Our target is a DUF4258 domain-containing protein from Archaea.

Target sequence: MIINEVSIRNPIKKKLRFKHGINEEEINEVLLNNKPIFKKSRGLYLSIGFKQKYLTIIFSYDKINKMANIITAYPSSKWQINLYKEMKK

Starting nanobody, numbered sequentially along the chain: QVQLQESGGGLVQAGGSLRLSCAASGRFSVIYDFGWFRQAPGTEREFVAAIEWHGFFTYYADSVKGRFTISIDKAKNTVYLQMNSLKPEDTAVYYCAARGQPSVGKRNSYWGQGTQVTVSS

This is the structural model for those sequences.
């Protein structure tokens, strides 16, 4: 999957920062630069990637513009980190 | 802050089925996902299955894949584990867990008391 752009609407950006402790820069770095893993389900994507901490990011994907529209993000669980490590082998 | 109550455990013959339920109550404002774990005597607690809060992404331990199905009913704040084709090695106490963040910058796990599942040969 190729992602050229990340879009986060302002209400989601505020929720991620103040309720989840995750800023926009962390999401951008994981999705654009850090070669995360991806899972797809029912038209949505889940990504697990690392930048100082493991993040799980859920988004819809605009395939025309190669754009990830962020729905939510949170620190990854142990089983999500294990999945990431297994897929990077 | 979040309370979890498991139900649906019991004694079942090998090859049978059970459905576990986990009713969640309390503060839910920052719940990320729910999971099922199990522990047999003399072993460490092991991961069984997980589901993110929206219900779209599921994860399974290899030992249960294809036999167990996790699901969520958001309207009832209840997580289910449908267990089919049960084997004696599935015998364990099954725990429901929730992972969330009740305050900024701090992660918390919440656990139920467990429900016994016994599979006889």

Every structure and binding effect we discuss is computed rather than measured.

## Round 1: F57V

Introducing F57V into the binder sharply lowers its predicted affinity. In the parent, our best design so far, this CDR2 ring lies against the target's K39, K40, S41, L44, Y45, L46 and I58. With valine, no reliable binding pose emerges, perhaps because its short, branched side chain cannot cover that largely β-strand surface.

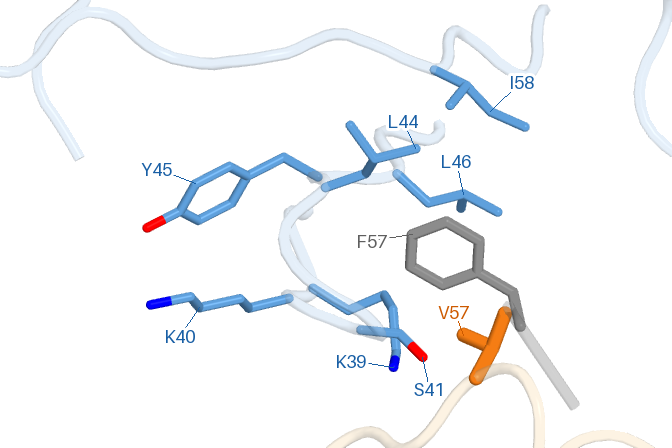
Binder substitution F57V, with the old side chain gray, the new one orange, and target residues including K39, L46 and I58 blue. These views use one predicted model apiece and draw its polar contacts as dashes; the text goes by what most predictions agree on, which may be fewer bonds.

## Round 2: Y32F, F57Q, R99T

For Y32F, F57Q and R99T together, predicted binding is much lower. The parent's Y32, in CDR1, touches target H20, Y74 and P75, while its R99, in CDR3, hydrogen-bonds to the P75 backbone. The variant cannot be placed with confidence. Making position 57 polar may hurt, but we cannot separate the substitutions.

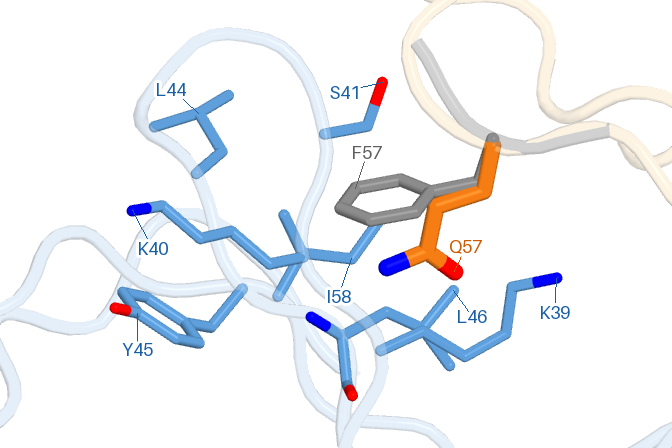
F57Q, laid onto the parent's pose, with target K39, L44, L46 and I58.

## Round 3: F57L, Q101E, K106G

The F57L, Q101E, K106G variant seems to have higher computed affinity than the parent, so we carry it forward. The pose shifts: binder L57 meets target K39 and L46 and reaches the helical W79 and L83, while binder F56 covers much of the old F57 patch. Binder Y32 and D33 gain hydrogen bonds to target H20 and W79, respectively, although binder V30 loses its packing.

In CDR3, E101 only grazes the target, and position 106 has no lasting contact before or after. Leucine may suit the greasy space between strand and helix, but the credit belongs to the set.

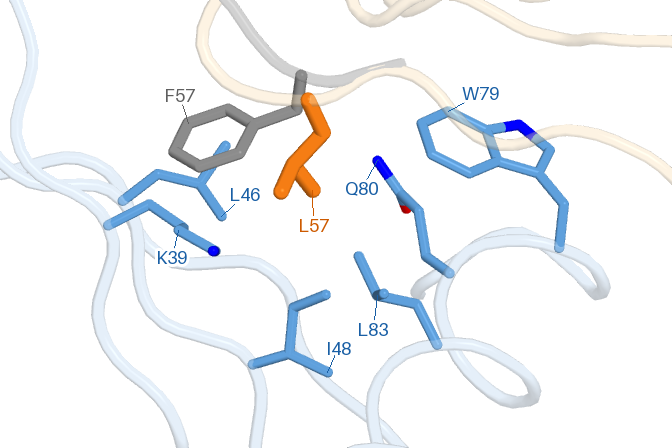
F57L, with the old binder laid onto the new pose, beside target K39, L46, W79 and L83.

## Round 4: S29D, Y32N, A50I

Following S29D, Y32N and A50I, the target is predicted to be bound far worse than by the parent. Binder S29 has no stable partner, but Y32 meets target H20 and Y74, and binder A50 sits against target W79. Losing a ring or crowding that tryptophan could explain why no dependable pose remains.

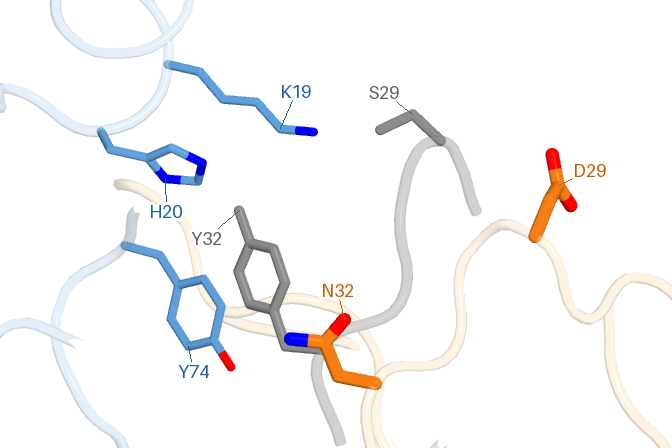
Y32N and S29D, with target K19, H20 and Y74.

## Round 5: F56I, Y59E, R99I, N108F

Given F56I, Y59E, R99I and N108F, we would expect improved binding, and this becomes the parent. Binder I56 keeps most of the phenylalanine's strand contacts. E59 stays against target W79 and L83 but gives up the tyrosine's hydrogen bond to target E86, and binder I99 loses the bond to target P75.

In exchange, binder F108 brings a ring against target W79, binder D33 hydrogen-bonds to target Q80, and binder G106 forms a backbone-to-backbone hydrogen bond with target K78. Together, these gains on the helix plausibly outweigh the losses.

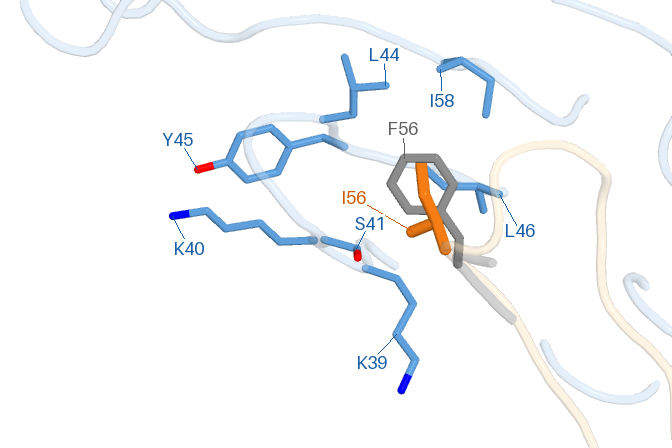
F56I, with target K39, K40, S41, L44 and L46.

## Round 6: H54Y

Introducing H54Y raises the binder's predicted affinity, and we keep it. The CDR2 histidine touches target I58; tyrosine retains that contact and also reaches target T72. Here a lone substitution earns the credit, probably because the longer aromatic side chain covers more of the strand surface.

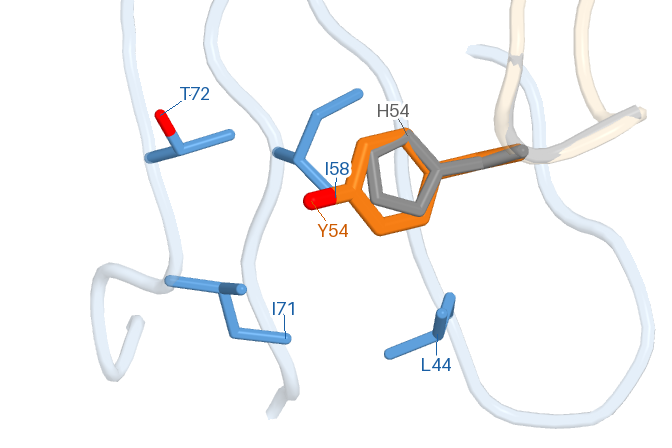
H54Y, with target L44, I58, I71 and T72.

## Round 7: D33H, I56L, E101I, R107Q

For D33H, I56L, E101I and R107Q, computed binding is far lower. The parent's D33 hydrogen-bonds to target S77, W79 and Q80, and its E101 forms a salt bridge with target K19. Both carboxylates disappear, position 56 changes shape against the strands, and the pose becomes uncertain. Any relief from removing binder R107's positive charge beside target K78 is apparently not enough.

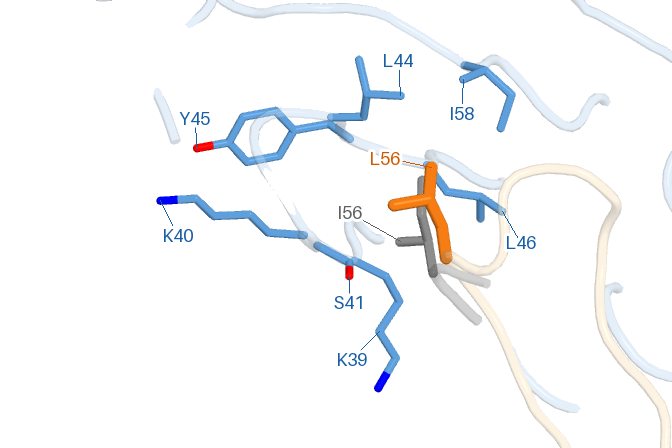
I56L, with target K39, L44, L46 and I58.

## Round 8: Y54S, E59I, E101G, G106R

With Y54S, E59I, E101G and G106R, modelled affinity appears far below the parent's. Binder S54 still touches target I58 but no longer T72, and glycine at 101 forfeits the salt bridge to target K19. Binder I59 keeps its contact with target W79, and R106 its backbone bond to target K78. That makes the shortened side chains our likelier suspects.

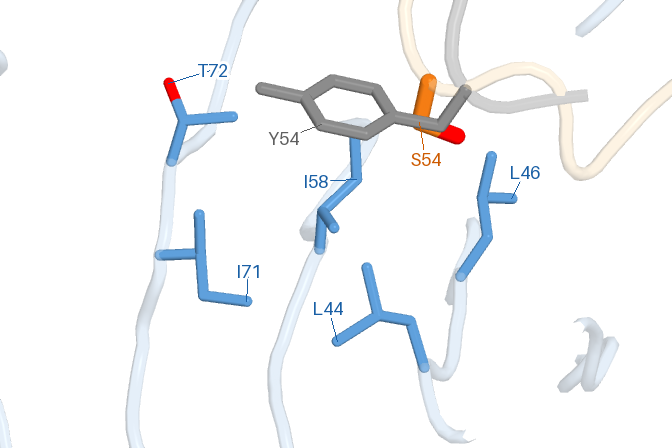
Y54S, with target I58, I71 and T72.

## Round 9: I56E, E101W, G105Q

Following I56E, E101W and G105Q, we expect the target to be bound much less well. No trustworthy pose results, so we reason from the parent. Glutamate at 56 would put a charge against the target's hydrophobic L44, L46 and I58. Tryptophan at 101 cannot form a salt bridge, and glutamine at 105 adds bulk where the binder skims target P75, S76 and S77. Any of these could contribute.

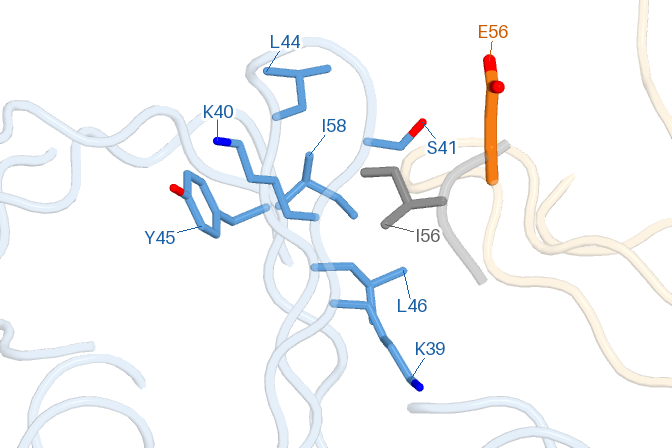
I56E, laid onto the parent's pose, with target K39, L44, L46 and I58.

## Round 10: V30I, Y32H, G105Q, F108Y

Given V30I, Y32H, G105Q and F108Y, the prediction is greatly diminished binding. Binder H32 still meets target H20 and Y74, and positions 30 and 105 remain peripheral. Binder Y108 hydrogen-bonds to target W79 in place of the phenylalanine's packing. Elsewhere, binder D33 and L57 lose target Q80, and binder I56 loses target K40. These scattered changes do not clearly explain so large a drop.

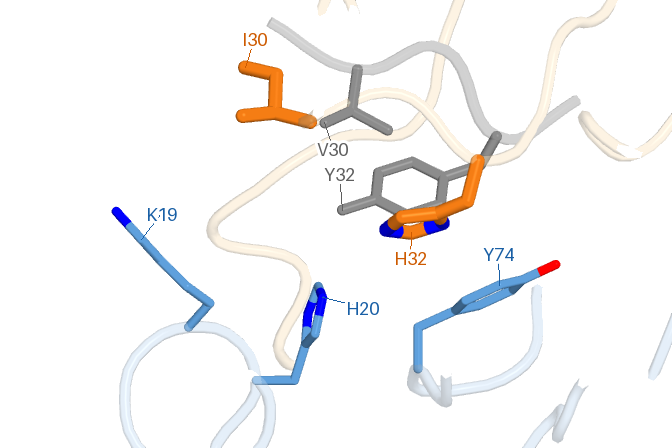
Y32H and V30I, with target K19, H20 and Y74.

## Round 11: Y32M

Introducing Y32M lowers the binder's computed affinity. Methionine keeps the contact with target Y74 but lets go of H20. Binder V104 loses both of those residues, and binder D33 loses its bond to target Q80. The tyrosine may therefore support neighbouring contacts in a way that a flexible chain cannot.

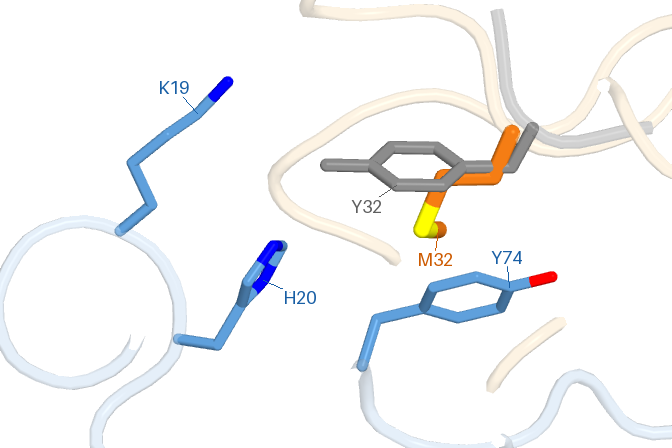
Y32M, with target K19, H20 and Y74.

## Round 12: Y32M, D33T, I99Q, F108L

For Y32M, D33T, I99Q and F108L, predicted binding is much lower. Binder M32 again misses target H20. T33 stays against target W79 without the aspartate's hydrogen bonds, binder L108 makes no lasting contact, and the salt bridge to target K19 goes too. New packing by binder Q99 and P102, against target S77 and P75 respectively, seems poor compensation.

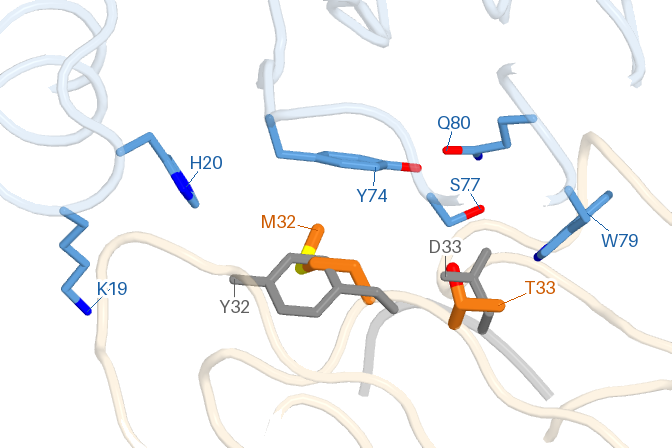
D33T and Y32M, with target H20, Y74, S77, W79 and Q80.

## Round 13: F108V

The F108V variant's computed affinity appears far lower than the parent's. Phenylalanine rests against target W79, whereas valine finds no stable partner. The effect spreads: binder Y32 loses target Y74, binder V104 loses target H20, and the E101 salt bridge breaks. We can infer that the ring at 108 helps seat CDR3 as a whole.

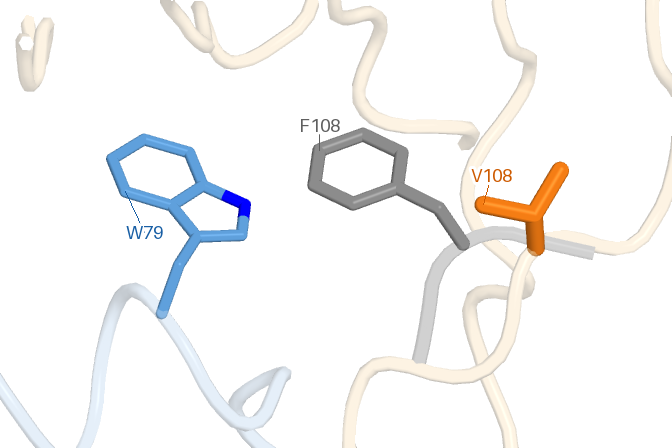
F108V, with target W79.

## Round 14: Y32A, D33T, L57F, G105D

Following Y32A, D33T, L57F and G105D, the target is predicted to be held far more weakly. The binder sheds the ring beside target H20 and the carboxylate beside target W79, gains a charge at 105, and has no convincing pose. Restoring the original F57 might crowd the site that leucine now occupies, though this combination cannot tell us.

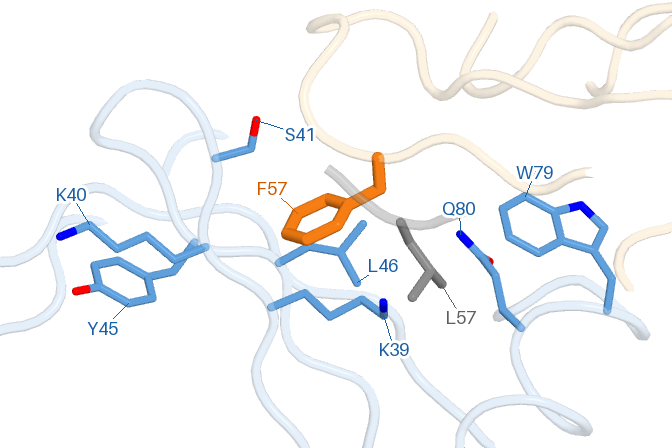
L57F, with target K39, L46, W79 and Q80.

## Round 15: L57H

Given L57H alone, we would expect severely diminished binding. The parent's leucine nestles among target K39, L46, W79, Q80 and L83; with histidine, the binder cannot be placed reliably. A flat, polar ring is probably a poor match for this largely hydrophobic site.

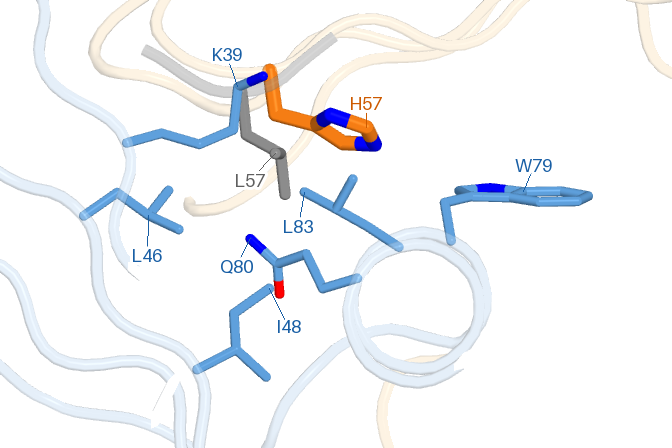
L57H, with target K39, L46, W79 and L83.

## Round 16: G55P

Introducing G55P sharply lowers predicted affinity. The binder's glycine only brushes target S41, so direct contact hardly explains why the pose becomes uncertain. More likely, proline restricts the CDR2 backbone that positions Y54, I56 and L57.

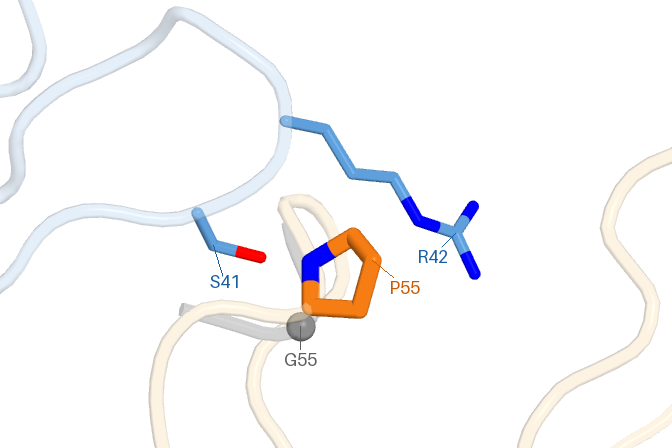
G55P, with target S41 and R42.

## What this target wants

The best design is the one from round 6, with far better predicted binding than the start and a confidently modelled interface. It carries H54Y, F56I, F57L, Y59E, R99I, Q101E, K106G and N108F.

Final sequence: QVQLQESGGGLVQAGGSLRLSCAASGRFSVIYDFGWFRQAPGTEREFVAAIEWYGILTEYADSVKGRFTISIDKAKNTVYLQMNSLKPEDTAVYYCAAIGEPSVGGRFSYWGQGTQVTVSS

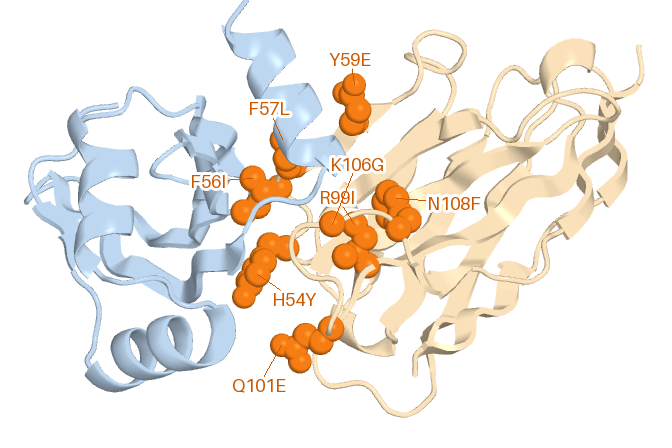
The whole final complex, with the target pale blue, the binder pale orange, and side chains that differ from the start as orange spheres.

The predictions favor a hydrophobic CDR2 across the target's strands: tyrosine at 54 reaching target I58 and T72, isoleucine at 56 against target L44 and L46, and leucine at 57 bridging to the helix. They also favor surrounding target W79, with phenylalanine at binder position 108 and a hydrogen-bonding aspartate at 33. Binder Y32 and V104 cover target H20 and Y74, and binder E101 pairs with target K19.

Single substitutions support the choices at 32, 54, 55, 57 and 108; the case for D33, I56 and E101 rests on contacts and combined changes. The predictions argue against trading the rings at 32 or 108 for non-aromatic side chains, putting a polar residue at 57, or replacing glycine 55 with proline.